# Side-chain swaps in a minibinder against bacterial riboflavin kinase

The target is a bacterial riboflavin kinase.

Target sequence: MKTDNAVVFGRAVKGLGVSQGFTEIAWVKDQLNSKGKIVPYPGTFNLEVEDPDGLERLKKIRKGKGFEITPEDPSFCSAMCIPVVVEGSVNGVMVIPEVADYPVSKVEIIASCNIRDTLSINDGDLVKLEVTVPDE

Starting binder: DVELPFLYVVKQFLKKQIEKGNKEFQKLLDLLNGKKVDITDEEIDKLVDKLFEFMGITDEQLKEQMKKFAKEMKKKQ

Predicted complex (target, then binder):
Amino acid sequence: MKTDNAVVFGRAVKGLGVSQGFTEIAWVKDQLNSKGKIVPYPGTFNLEVEDPDGLERLKKIRKGKGFEITPEDPSFCSAMCIPVVVEGSVNGVMVIPEVADYPVSKVEIIASCNIRDTLSINDGDLVKLEVTVPDE
Amino acid sequence: DVELPFLYVVKQFLKKQIEKGNKEFQKLLDLLNGKKVDITDEEIDKLVDKLFEFMGITDEQLKEQMKKFAKEMKKKQ
């Protein structure tokens, strides 16, 4: 069974604080809503991908189809957002800031709910992430 | 050390502000890049406050984490 969707497993890590600041910015919130149909819950859900096959799949996923958040203030970088499903249950977007040296193993997810609370996820838990590959 | 995706965004933002002439941010950028900087904890607090104001971010927990990180970088020089 080879699915069209990419699946990656990552370990939940304690938030390093990016998400609330990022999702608080008006033009970020507006574009997440207009382009991604997400009213962002403050914060991101963070995963660290550890296995080599997962890292290769993540590299491909980051080049996949999604939408771009473009800054109104040119002092900010842009970000790519790729639709994902967490544990087969919670829809969100994986956010990839377009900056040099963004860590290759890092996953940041924005959703309309608190993913940790909704799915009862603890730090270090192995979490399934699915990315819908546009096919047609 | 663990790097934050937000730290990468902050560094780019600081670079752009310095290019616009906000040179007071140079000390903070240098510190975050691990360079030796003559800077006090009070100066760090003021620069991080200003940074968050310029970015339009009011998350107090994130601001405190950034202040703590910068002070730890200072201790390591």

All structures and outcomes here come from model predictions, and none has been measured.

## P5L and D59N

With P5L and D59N, predicted binding improves greatly. The pose shifts: in the binder's first helix, Pro5 touches target Val18, whereas Leu5 reaches target Phe22, Val95 and Pro97 and makes a backbone hydrogen bond to target Glu108. Leucine plausibly suits this hydrophobic patch and, unlike proline, offers a backbone NH. Binder loop residue Asn59 removes a negative charge beside target Glu24, which may also help. This mutant becomes the incumbent, the design to beat.

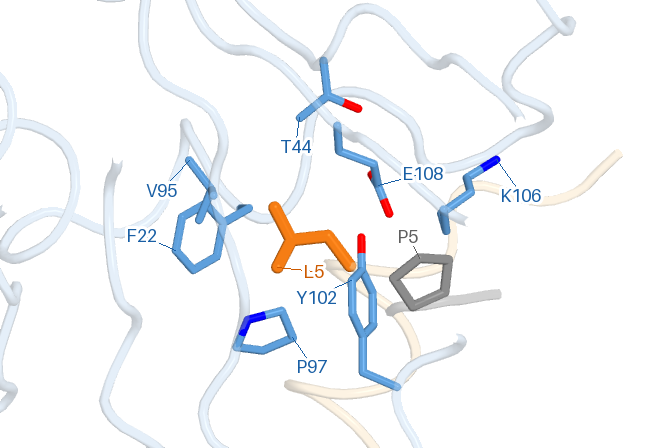
P5L near target Phe22, Val95 and Pro97, with the old side chain gray, the new one orange and target residues blue. Here and below, any dashes link polar atoms that lie close in one sampled model; a bond that most other predictions lack is treated as absent in the text.

## E3D and M55D

The E3D and M55D mutant ranks far lower and is dropped. It has no reliable pose, so any explanation is tentative. Aspartate keeps the binder's N-terminal loop acidic near target Glu108, while in helix 3 a charge replaces the methionine lying against target Phe76.

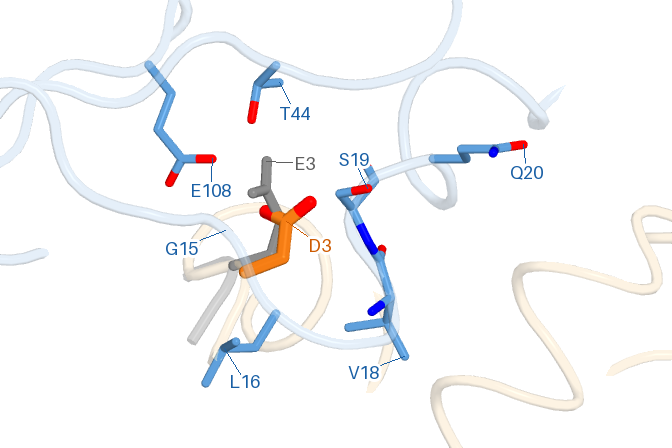
E3D overlaid on the earlier pose, near target Ser19 and Glu108.

## Y8V and N59K

Y8V with N59K leaves predicted binding essentially unchanged, so the incumbent stays. In binder helix 1, valine gives up tyrosine's contacts with target Asp101, Tyr102 and Pro103, touching only target Pro97 and Val99. Binder Lys59 forms a salt bridge with target Glu24. Loss and gain may cancel, or both may matter little.

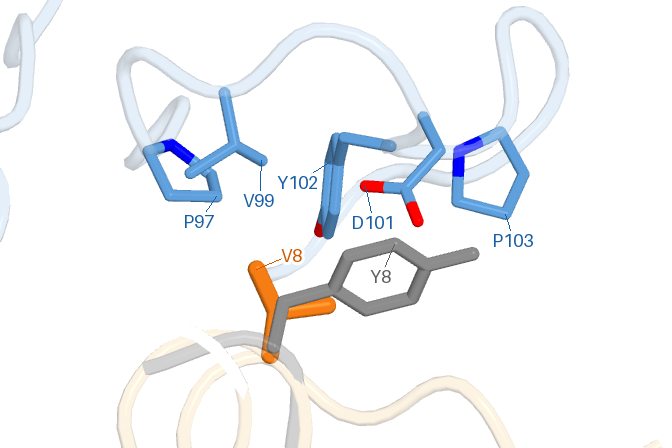
Y8V beside target Pro97, Val99 and Asp101.

## L5E and L7F

Together, L5E and L7F are computed to be strongly unfavorable and are discarded. The model cannot place this binder confidently. Binder Leu7 only grazes target Val18, so suspicion falls on position 5, where glutamate would bring charge into a hydrophobic patch beside target Glu108.

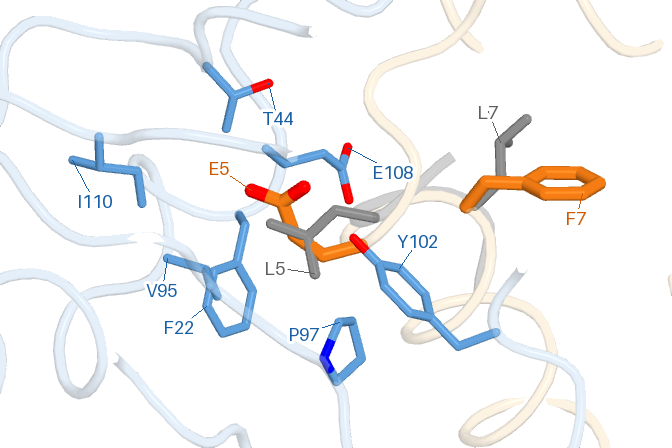
L5E and L7F, with target Phe22, Val95 and Glu108.

## K16V and Q17F

Predicted binding falls sharply with K16V and Q17F, and neither is kept. No dependable pose emerges. In the incumbent, both helix 1 residues meet target Ser75, Gln17 through a hydrogen bond. Hydrophobic side chains cannot supply that bond and may suit this polar loop poorly.

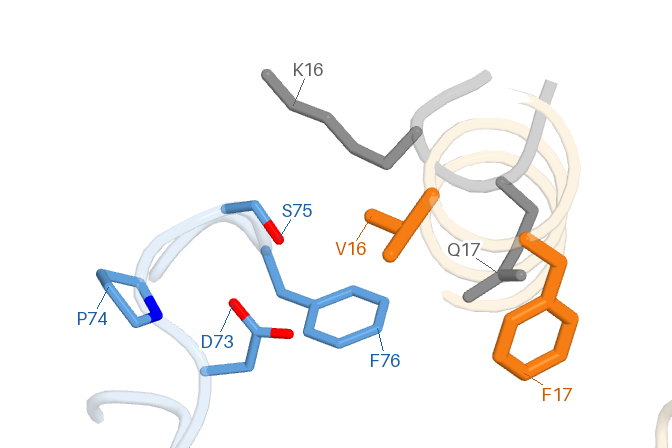
K16V and Q17F, with target Asp73, Ser75 and Phe76.

## L5F and Q65K

Combining L5F and Q65K gives a lower rank, and the incumbent holds. Binder Phe5 retains leucine's partners and adds target Ala79 and Ile96, while position 65, in helix 4, stays peripheral. However, binder Leu62 and Met66 lose hold of target Glu24 and Val18. The larger ring may be displacing helix 4.

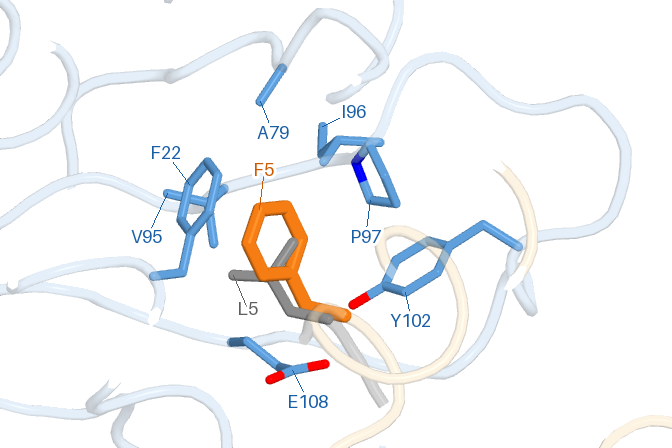
L5F among target Phe22, Ala79, Val95 and Ile96.

## D1E and E3Q

D1E plus E3Q is expected to reduce affinity and is set aside. The binder's first residue loses its backbone hydrogen bond with target Leu16, and Gln3 only skims target Ser19. Binder Phe6 and Met66 also leave target Val18. Removing the charge near target Glu108 apparently does not compensate.

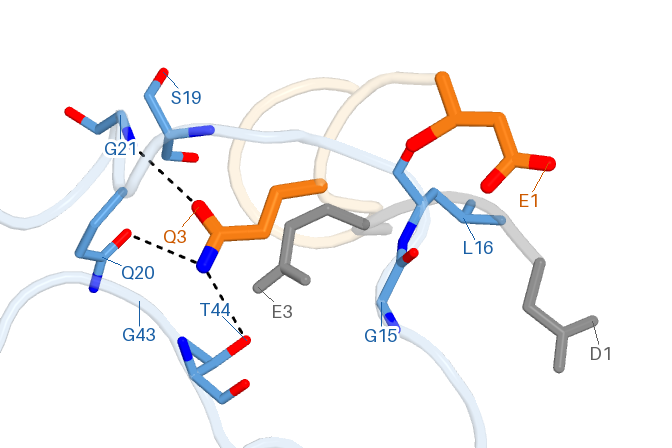
D1E and E3Q, with target Leu16 and Ser19.

## Q12N and I57L

The mutant carrying Q12N and I57L ranks higher and becomes the incumbent. In binder helix 1, the shorter Asn12 still touches target Val99 and now hydrogen-bonds to the backbone of target Ser75. Binder loop residue Leu57 adds target Glu24 to its contact with target Ile25. Either closer fit could explain the gain.

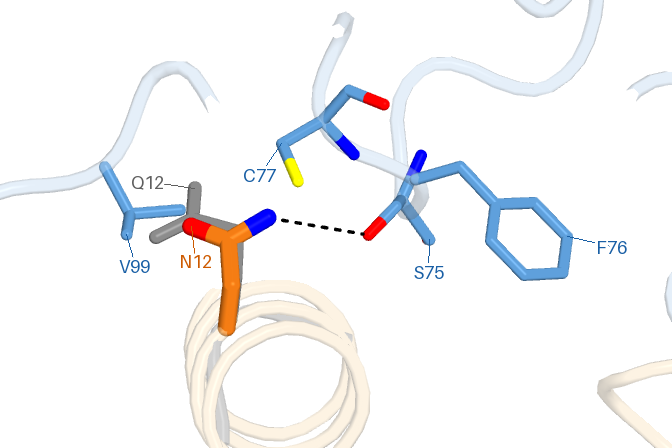
Q12N beside target Ser75 and Val99.

## E3D and V9I

E3D and V9I greatly reduce predicted binding and are rejected. In binder helix 1, Ile9 meets target Phe22 and Phe76 just as valine does. Binder Asp3 gains a hydrogen bond to target Ser19 but sits near target Glu108, and binder Val2 loses target Val13 and Lys106. Charge repulsion or crowding by isoleucine may be responsible.

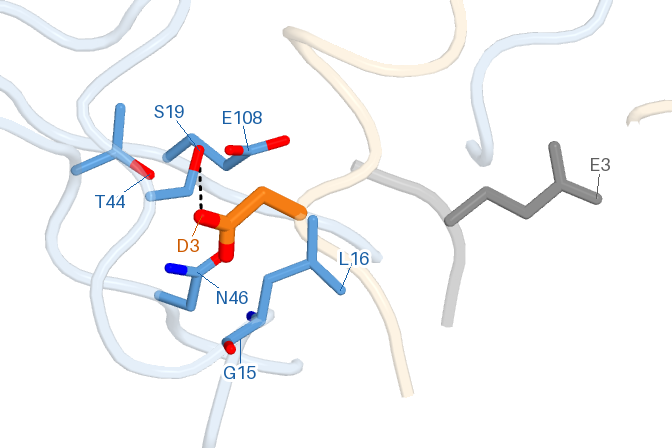
E3D near target Ser19 and Glu108, with the old binder overlaid on the new pose.

## V2G and K36P

After V2G and K36P, the rank hardly moves, and neither swap is adopted. Binder Gly2 surrenders valine's packing against target Val13 and Lys106, while binder Asp1 gains a backbone hydrogen bond to that lysine. Loop position 36 has no consistent target contact either way. The valine appears dispensable.

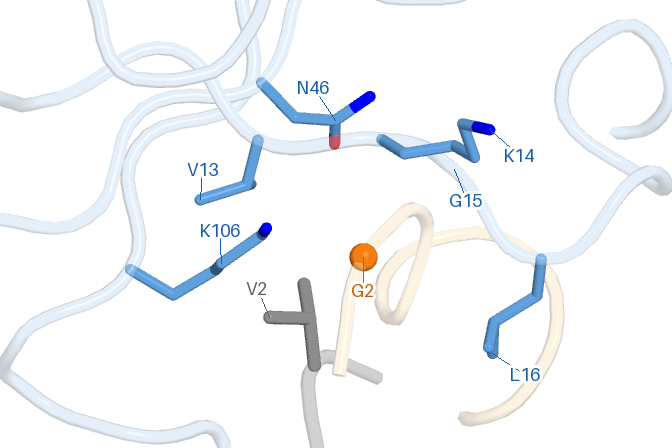
V2G near target Val13 and Lys106.

## V2G and E3G

Pairing V2G with E3G is computed to be favorable, giving a new incumbent. Binder Gly2 forms a backbone hydrogen bond with target Leu16, and binder Leu4 makes one with target Glu108. Gly3 makes only glancing contacts, but it removes an acid and adds flexibility, which may let the main chain settle. Since V2G changed little in the previous mutant, E3G or the combination probably matters.

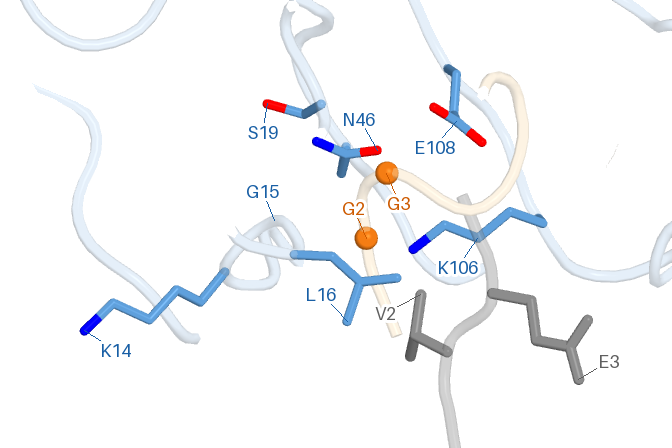
V2G and E3G near target Leu16 and Glu108, with the old binder overlaid on the new pose.

## G2S and N12D

G2S with N12D ranks lower and goes no further. Binder Ser2 loses the backbone bond to target Leu16, perhaps because serine allows fewer conformations. Binder Asp12 still touches target Val99 but loses the bond to target Ser75's backbone, consistent with a carboxylate being unable to donate a hydrogen.

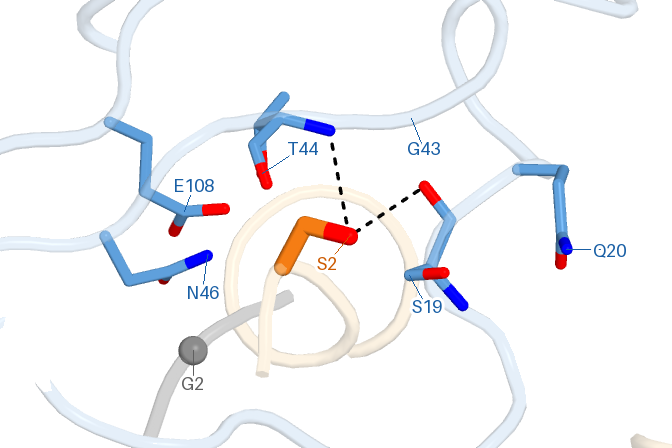
G2S, with target Ser19, Asn46 and Glu108 and the old binder overlaid on the new pose.

## F6L and N12E

A large drop in predicted binding follows F6L and N12E, so the incumbent remains. In binder helix 1, Phe6 spans target Val18, Gly21 and Phe22, whereas leucine reaches only Gly21. Binder Glu12 adds target Cys77 but forfeits the bond to target Ser75. Lost aromatic coverage and the new acid could both contribute.

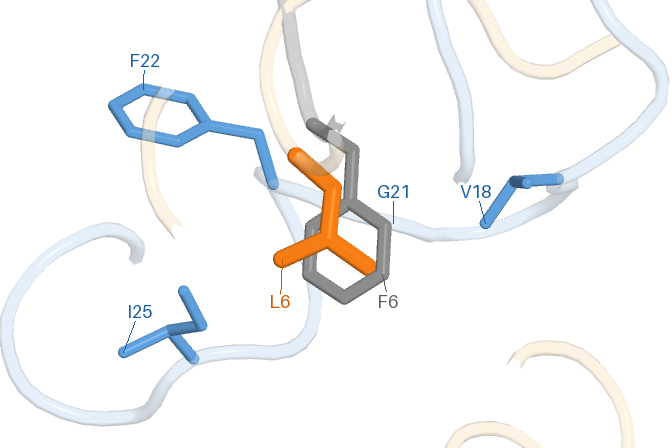
F6L beside target Val18, Gly21 and Phe22.

## L4N and K16L

The swaps L4N and K16L are computed to be unfavorable and are not retained. Early in binder helix 1, Asn4 keeps target Leu16 but loses target Pro103 and the backbone bond to target Glu108, suggesting that a hydrophobic residue fits better. Binder Leu16 touches target Ser75 much as lysine does, though hydrogen bonds from binder Gly2, Tyr8 and Asn12 disappear.

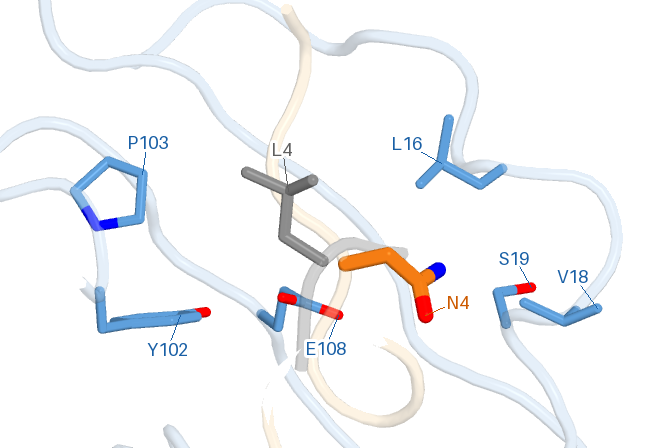
L4N near target Leu16, Pro103 and Glu108.

## D1S and K16N

D1S and K16N are expected to enhance affinity, and both join the incumbent. Where binder Asp1 only brushes the target, Ser1 makes a backbone hydrogen bond to target Lys106. Binder Asn16 bonds to target Ser75's backbone as binder Asn12 lets go. That bond is traded rather than added, so the terminus may matter, though the swaps are not tested separately.

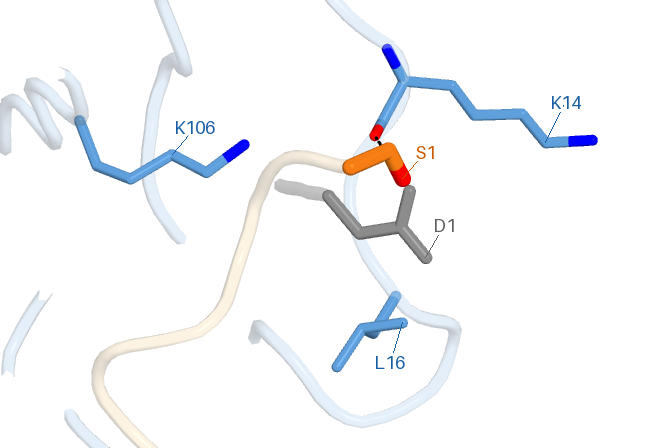
D1S near target Lys14, Leu16 and Lys106.

## F6S and F13V

With F6S and F13V, the binder ranks far lower, and both swaps are abandoned. Its placement becomes uncertain. Helix 1 loses two rings, one covering target Val18, Gly21 and Phe22, the other target Ser75 and Phe76. The smaller replacements probably leave too much of this surface uncovered.

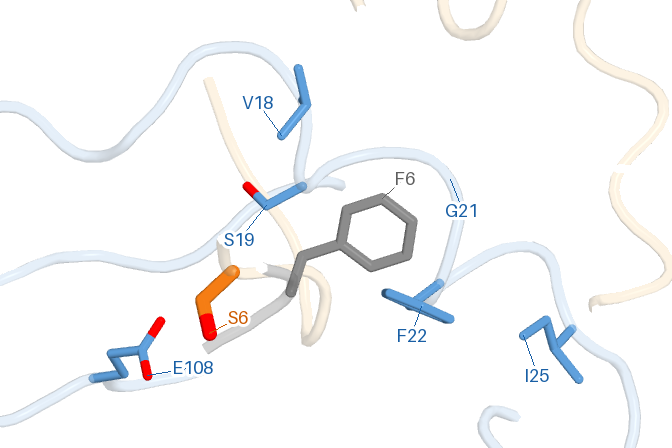
F6S, with target Val18, Gly21 and Phe22.

## L5F and Y8H

Predicted binding is greatly reduced by L5F and Y8H, leaving the incumbent in place. Binder Phe5 again reaches target Ala79 and Ile96, while binder His8 keeps the bond to target Asp101's backbone but loses target Pro103. The binder's first three residues lose backbone bonds to target Lys106, Lys14 and Asn46. Both mutants containing L5F fare worse, hinting that the ring is too bulky.

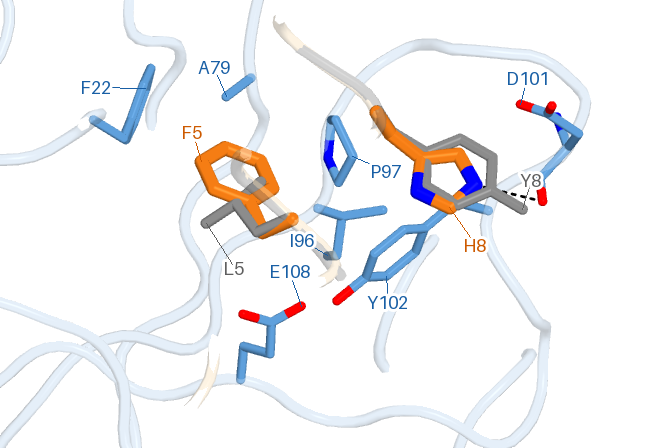
L5F and Y8H, with target Phe22, Ile96 and Asp101.

## The final design

The best design carries D1S, V2G, E3G, P5L, Q12N, K16N, I57L and D59N. It ranks far above the start, with a confidently predicted interface.

Final binder: SGGLLFLYVVKNFLKNQIEKGNKEFQKLLDLLNGKKVDITDEEIDKLVDKLFEFMGLTNEQLKEQMKKFAKEMKKKQ

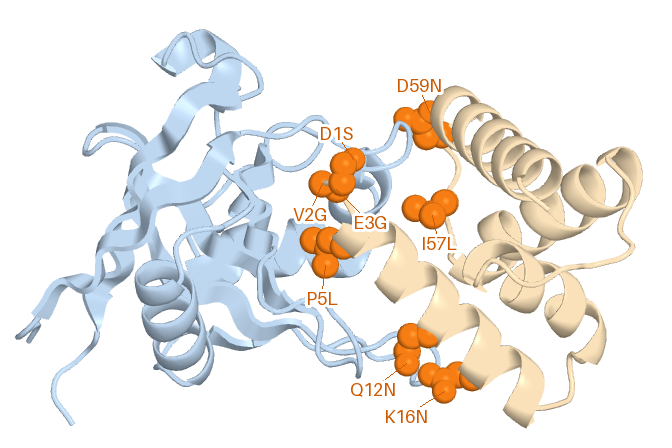
The final complex, with the target pale blue, the binder pale orange and changed side chains as orange spheres.

## What the predictions favor

Because every mutant pairs two swaps, preferences at single positions are inferences. The predictions favor a hydrophobic face on binder helix 1: Leu4 against target Leu16 and Pro103, Leu5 against target Phe22, Val95 and Pro97, Phe6 over target Val18 and Phe22, and Phe13 on target Phe76. Binder Tyr8 makes broad contact but may be replaceable.

Small, uncharged residues at binder positions 1 to 3 allow backbone bonds to the target. Neutral amides at binder positions 12, 16 and 17 suit the surroundings of target Ser75. Farther along, binder Met55 covers target Phe76, while binder Leu57, Asn59 and Leu62 meet target Glu24.

The predictions argue against acids at binder positions 3, 5, 12 and 55, extra bulk at 5, smaller side chains at 6 and 13, and hydrophobic replacements at 16 and 17.